The target was a conserved protein from the Sulfolobaceae, a family of archaea, and the sequence used may represent just one of its domains. The binding site lay on a largely helical surface, formed mostly by residues near the start of that sequence. The binder was a nanobody (VHH).

Target sequence: MSLIDIMWKLVNYSIPLANDDFETYLTKDGTITEEGLNLWKDAIKAIREAYSKIDKGDKQSSFKLLSQALEKLNSIKSNKPLPPDAKVRFEEVKNNVSKAIELLKS

Starting nanobody: ELQLVESGGGLVQAGGSLTVSCAASGRAFSTYAVGWSRQAPGKERELVAVINSDGRTLYADTVKGRFTISRDNAKNTLYLQMNSLKPEDTAMYYCAAFDTGGPPRAYWGQGTQVTVSG

Predicted structure:
Amino acid sequence: MSLIDIMWKLVNYSIPLANDDFETYLTKDGTITEEGLNLWKDAIKAIREAYSKIDKGDKQSSFKLLSQALEKLNSIKSNKPLPPDAKVRFEEVKNNVSKAIELLKS
Amino acid sequence: ELQLVESGGGLVQAGGSLTVSCAASGRAFSTYAVGWSRQAPGKERELVAVINSDGRTLYADTVKGRFTISRDNAKNTLYLQMNSLKPEDTAMYYCAAFDTGGPPRAYWGQGTQVTVSG
């Protein structure tokens, strides 16, 4: 899967699926704090901006944005274990960001 | 609010062809990235194909070369032409539209069942 394909999947598939978890039950039941939700929102904004930069060929800016996004995603703390489905969707986002970063290094 | 309704699913023999359709109603169909996902029993939903508002397409590796996605913005309709069908293609096929403005959001249809026998 190419870099642009991974980024497309992140922006148009992985993130919309996971965002419902964060915006709805994870925050409302206290599993994710308001700080965690803000980290999530900042990360997805950075990923969406990185996608635009990759589409324009700006690999340097996209690398910085994705690295910042991954740092934010890794900083999200939960008060309770994530439900299994939410964990799978969240980990898919993190894994695809990591893959995109590795492709940008080469 | 965007509403999506799939149709055209059914039973088909392995090696056969089928076209599924998705009728969209609501605002601004032409501005969305739209696509198909599928879910087989006991498996996670997987992306099949998508077409952006600018016409760029993306296919899952498992369907590349066999499936063709297209959209008709005048009719607010999304199509998936499926050729060389395999039993592994058996799934509920969901039409989707992806809003990437503001908070990201996915809109889903109810699904149409495709069953490939043989």

All structures and binding outcomes described here were computed rather than measured. Residues are numbered sequentially along each chain, not by an antibody convention.

In the starting model, the nanobody's CDR2 loop gathered V50, N52 and L58 around target W8. In CDR3, F98 lay against target N12, Y13 and P16, T100 against target V11 and N12, and P104 against target I15, P16, N19 and I44. The backbone of this loop also formed hydrogen bonds to target N19 and R48. From the framework, L47 met target K9 and Y13, and W108 met target L17. Each mutant was built on the running best and compared with it, and every swap was in the nanobody.

Mutant R56→N/L58→V/F98→L had diminished predicted binding to the target. Beforehand, binder R56 had grazed target I4, Y51 and D55, L58 had rested on target D5 and W8, and F98 had covered target N12, Y13 and P16. The mutant could not be placed reliably, so its contacts were unknown. Smaller side chains in both loops may have removed useful packing, but no single swap could be blamed. The starting design remained the running best.

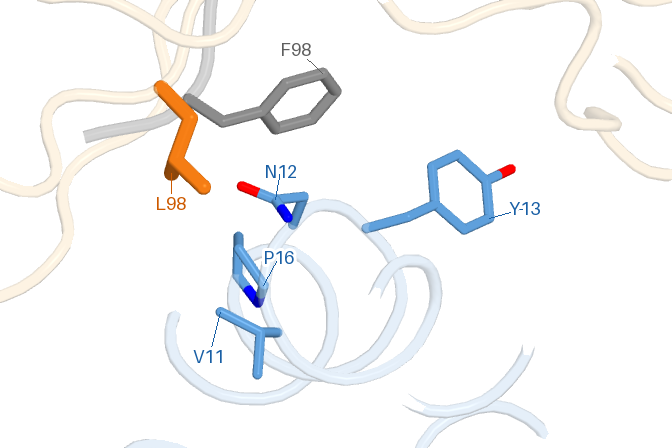
F98→L, laid onto the earlier design's pose near target V11, N12, Y13 and P16, with the old side chain gray, the new one orange and target residues blue. Only one of the repeated predictions is pictured each time, with dashes for its possible hydrogen bonds; the discussion ignores those that don't recur across predictions.

With I51→T in place, the target was predicted to be engaged better than by the running best. This CDR2 isoleucine had made no lasting contact, whereas the threonine brushed target W8, and binder R56 now settled against the same tryptophan. Since the threonine's own contact was so light, the benefit may have been indirect, with a smaller, more polar residue letting the loop fit W8 more closely. The swap was carried forward.

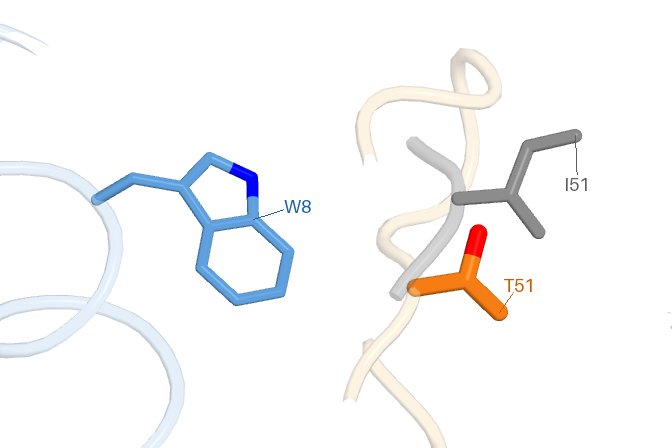
I51→T beside target W8.

The pair T57→A/F98→Y pushed predicted binding essentially nowhere. Binder position 57, in CDR2, had no stable contact as either residue. In CDR3, the tyrosine kept the phenylalanine's packing against target Y13 and P16 but not N12, and binder L47 lost its contact with target K9. An added hydroxyl on the ring appeared tolerable, although the two swaps could also have offset each other. The running best was unchanged.

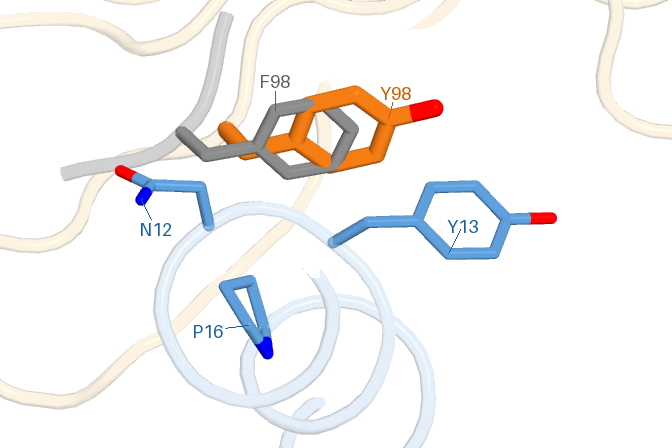
F98→Y beside target N12, Y13 and P16.

When it came to A28→G/T51→I, modelled binding to the target got worse. Binder A28, in CDR1, had no persistent contact, T51 had lightly touched target W8, and the mutant gave no dependable binding geometry. Undoing the earlier gain at position 51 was the simplest explanation, though an effect of the more flexible glycine could not be excluded. The mutant was set aside.

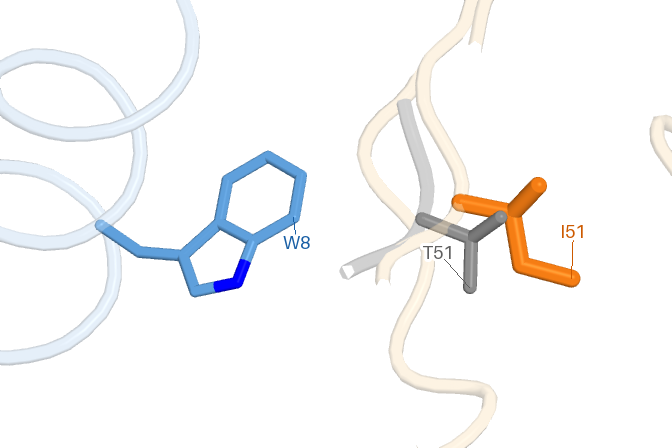
T51→I beside target W8.

Mutant F98→Y/D99→Q was classified as affinity-enhancing in the predictions. Here the tyrosine covered target N12, Y13 and P16, just as the phenylalanine had. Next to it in CDR3, glutamine made a glancing contact with target P16, where aspartate had made no steady one. Meanwhile, binder L47 left target K9, and the backbone of binder G102 lost its hydrogen bond to target R48. Removing a negative charge may have suited the loop or the nearby acidic residues of the target, but the contacts alone did not explain the gain. Both swaps were kept.

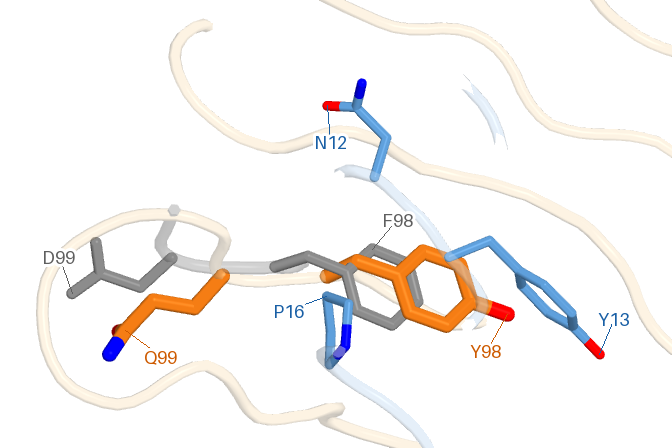
F98→Y/D99→Q beside target N12, Y13 and P16.

The reversal Y98→F was computed to be unfavorable for binding. Both rings lay against target N12, Y13 and P16, so the contacts offered no reason for the difference. This single swap did isolate the hydroxyl, however, and showed that tyrosine was preferred when binder Q99 was present. Its lack of benefit in the earlier pairing might have reflected either the neighboring D99 or the accompanying T57→A. The running best kept Y98.

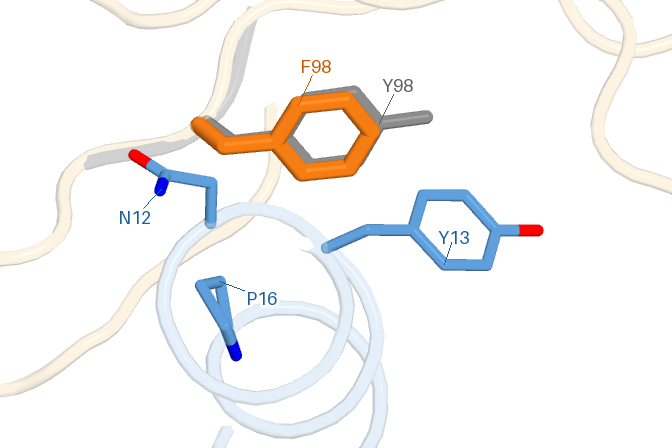
Y98→F beside target N12, Y13 and P16.

Mutant N52→T showed enhanced target binding in the model. Binder N52 had formed a hydrogen bond to target W8 in the starting design, but in the running best it merely leaned on that residue. Threonine recovered the hydrogen bond and packed against both target W8 and N12, while binder L58 lost contact with target D5. Threonine carries a hydroxyl and a methyl group on a short branch, which probably let it bond and pack within the same small space. T52 joined the running best.

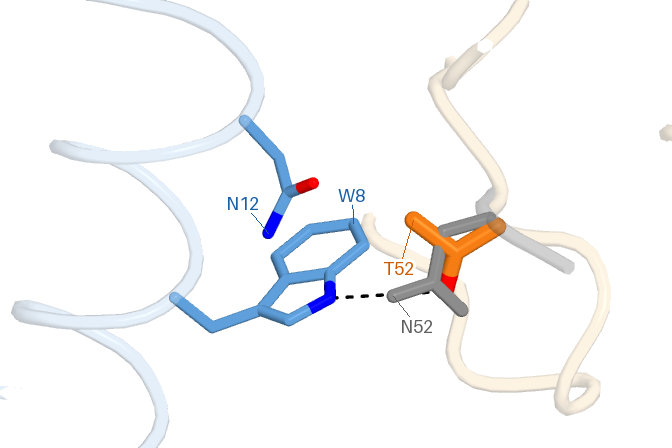
N52→T beside target W8 and N12.

With A28→G/T57→A/G102→D in place, the target was expected to be bound better than by the running best. Binder position 57 skimmed target W8 before and after, and neither position 28 in CDR1 nor position 102 in CDR3 held a stable contact in either form. The contacts therefore left the improvement unexplained. Altered loop flexibility or charge might have contributed, but no individual swap could take the credit. All three were carried forward.

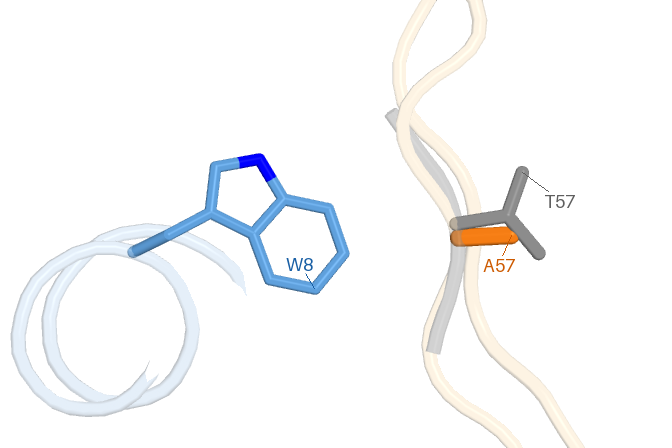
T57→A beside target W8.

The swap L58→A pushed predicted binding sharply downward. In the running best, this CDR2 leucine had spanned target M1, W8 and K9, and with alanine no reliable complex emerged. A methionine, an indole ring and the hydrocarbon stem of a lysine all offer nonpolar surface, which a lone methyl group was probably too short to reach. The result also made L58→V a plausible contributor to the first mutant's decline. Leucine was retained.

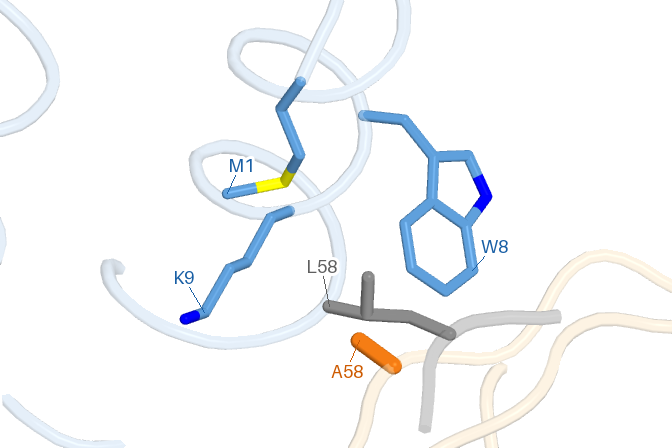
L58→A beside target M1, W8 and K9.

As for Y98→R, computed binding to the target got much worse. The tyrosine had rested on target Y13 and P16, whereas the arginine mutant could not be positioned with confidence. Aromatic rings pack well against other rings, including that of proline, and a flexible, charged side chain was probably a poor substitute on this patch. Y98 stayed in the running best.

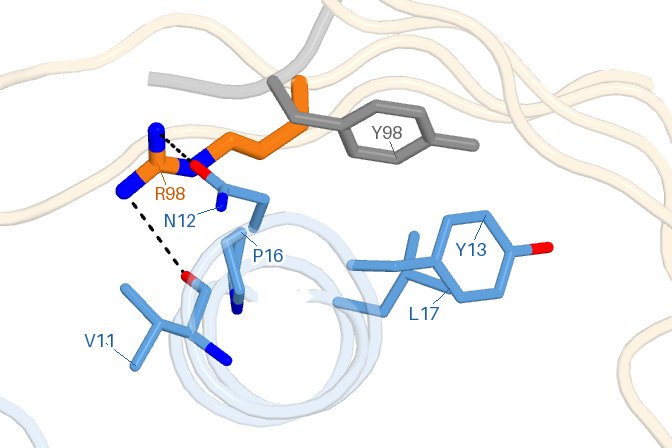
Y98→R beside target V11, N12, Y13, P16 and L17.

Mutant R56→G was classed by prediction as strongly affinity-reducing. The arginine had lain against target W8, which glycine scarcely reached, and binder T52 also lost its hydrogen bond to W8. Removing the side chain probably uncovered part of the tryptophan, and glycine's backbone freedom may have loosened the rest of CDR2. The swap was discarded.

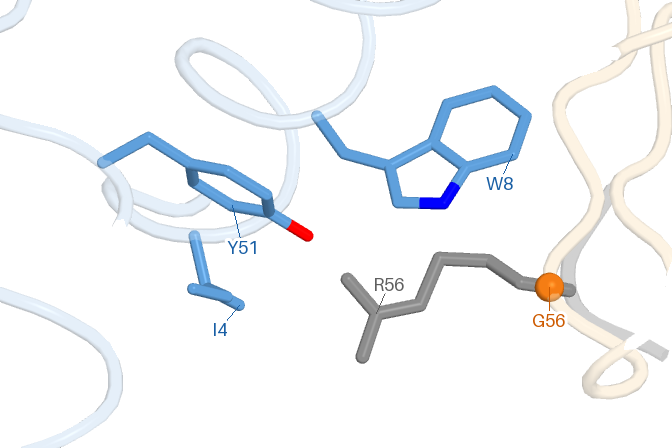
R56→G beside target I4, W8 and Y51.

At the same position, R56→M was unfavorable for modelled binding, though less so than glycine. Methionine preserved the packing against target W8 and added contact with target D5, so lost contacts did not account for the decline. Taken together, the two swaps suggested that a long side chain supplied part of what was needed, and that arginine's charge or flat guanidinium group, both well suited to an indole ring, supplied more. R56 was retained.

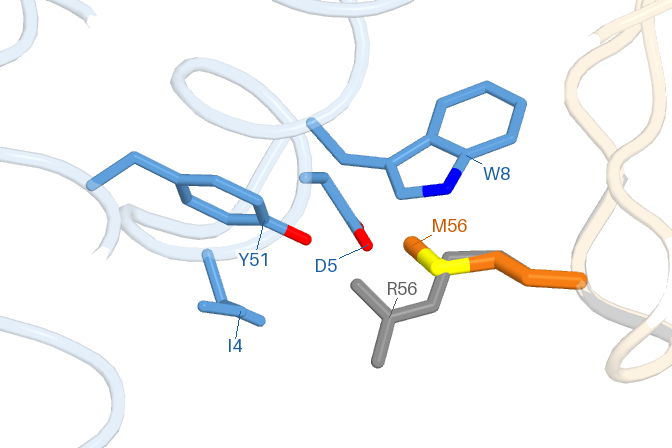
R56→M beside target I4, D5, W8 and Y51.

Mutant T52→M left predicted target binding diminished. Methionine still touched target W8 but lacked threonine's hydrogen bond to it and its packing against target N12. The nanobody also shifted, separating binder A33 from target N12, binder R56 from target W8 and binder L58 from target K9. In the new pose, framework E44 met target D85 and V88 and formed a salt bridge with target R89. The longer side chain seemed to have pushed CDR2 out of its seat, at a cost the new contacts did not repay. The running best kept T52.

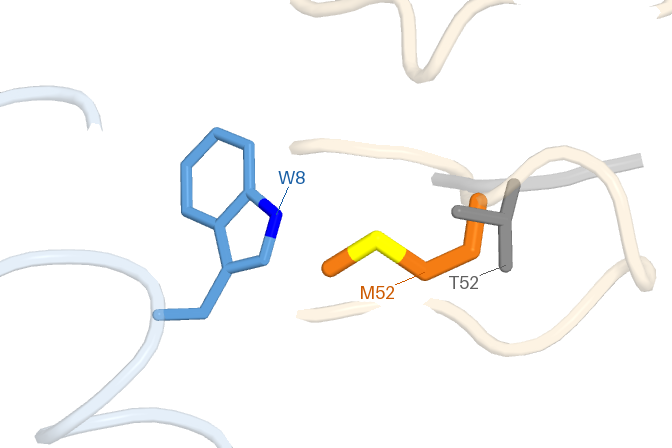
T52→M beside target W8, with the old binder laid onto the new pose.

With T100→A in place, the target was predicted to be engaged about as well as by the running best. This CDR3 threonine had packed against target V11 and N12, while alanine made only faint contact with target V11, N12, P16 and R48. Threonine's extra atoms apparently contributed little, a reminder that a side chain can sit in an interface without carrying it. As there was no gain, T100 remained.

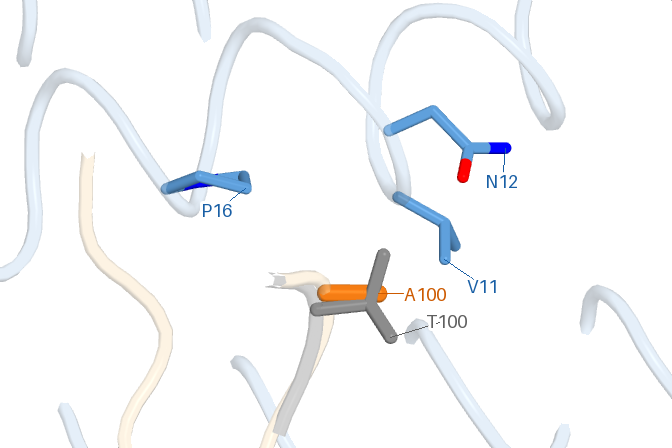
T100→A beside target V11, N12 and P16.

Together, P103→T/R105→Y drove computed binding far downward. In CDR3, P103 had grazed target N19 and E23, and R105 had grazed target P16 and D20. Afterward, the threonine had no steady contact and the tyrosine lay against D20. Losing proline may have relaxed the backbone beside the closely fitted binder P104, while losing arginine removed a positive charge near an acidic patch. Either swap or both could have been responsible, and neither was kept.

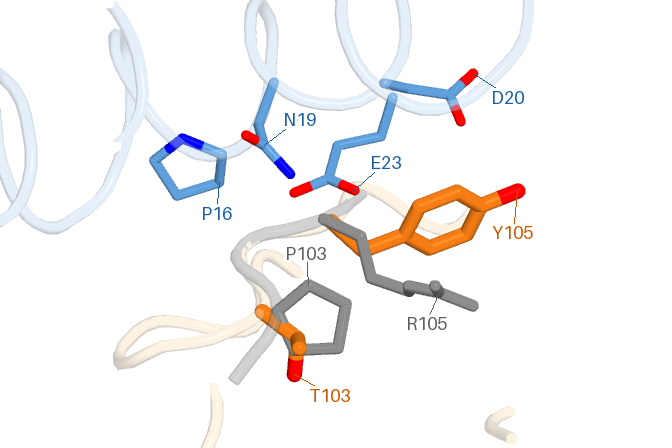
P103→T/R105→Y beside target P16, N19, D20 and E23.

When it came to T52→I/P103→S, predicted binding got far worse. Isoleucine, branched like threonine, maintained the packing against target W8 and N12, but it had no hydroxyl and the hydrogen bond to W8 disappeared. Serine gave up proline's light contacts with target N19 and E23. Both mutants lacking binder P103 had now fared very badly, which hinted at a structural role for the proline, although each also carried another swap. The running best stood.

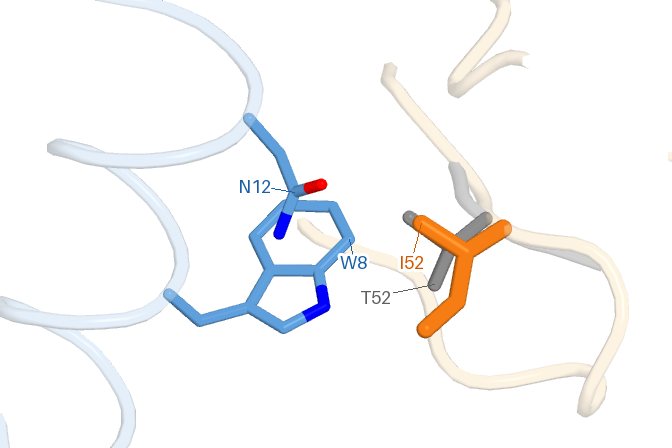
T52→I beside target W8 and N12.

Mutant T52→D was predicted to be affinity-reducing. Aspartate kept both the hydrogen bond and the packing with target W8 but lost target N12. New contacts of binder L58 with target D5 and of binder Y98 with target N12 did not make up the difference. A hydrogen bond alone thus seemed insufficient, and partly burying a charge may have added a penalty. Among the residues compared at binder position 52, only threonine combined that bond with packing against both W8 and N12, and it was retained.

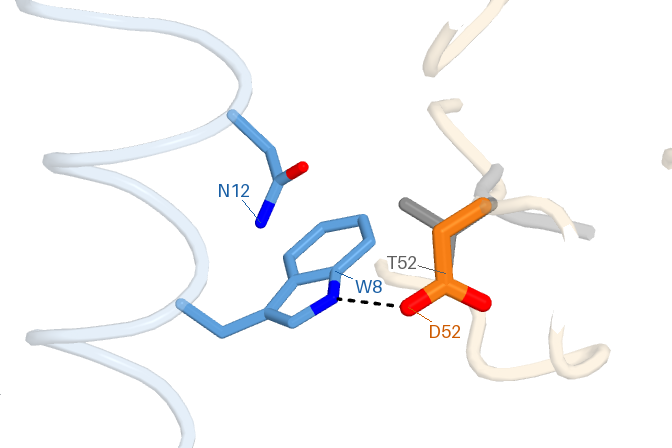
T52→D beside target W8 and N12.

The best design overall therefore carried A28→G/I51→T/N52→T/T57→A/F98→Y/D99→Q/G102→D. It was predicted to bind far better than the starting nanobody, and its interface was modelled with confidence.

Final nanobody: ELQLVESGGGLVQAGGSLTVSCAASGRGFSTYAVGWSRQAPGKERELVAVTTSDGRALYADTVKGRFTISRDNAKNTLYLQMNSLKPEDTAMYYCAAYQTGDPPRAYWGQGTQVTVSG

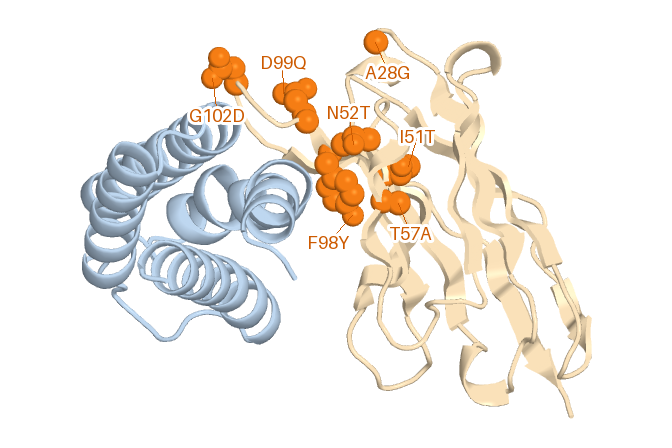
The whole final complex, with the target pale blue, the binder pale orange and the side chains that differ from the start as orange spheres.

For this target, the predictions favored a binder that enclosed target W8 with CDR2 and covered target Y13 and P16 with a ring from CDR3. Around W8, alongside binder V50, they preferred a compact, hydrogen-bonding threonine at position 52, a long, positively charged arginine at 56, and a hydrophobic side chain with leucine's reach at 58. Threonine at binder position 51 also helped, perhaps by shaping the loop. Binder position 98 called for an aromatic residue, with tyrosine ahead of phenylalanine when Q99 was beside it, whereas position 100 accepted either threonine or alanine. Binder G28, A57 and D102 were supported only as a group.

The rest of the modelled interface included binder P104 against target I15, P16, N19 and I44, binder A33 against target N12, binder L47 against target Y13, and binder A106 and W108 against target L17, though no swap tested these positions. The predictions argued against shortening binder residues 56 or 58, placing arginine at 98, or putting a long or negatively charged side chain at 52. Less certainly, because the evidence came from paired swaps, they also favored leaving binder P103 and R105 in place.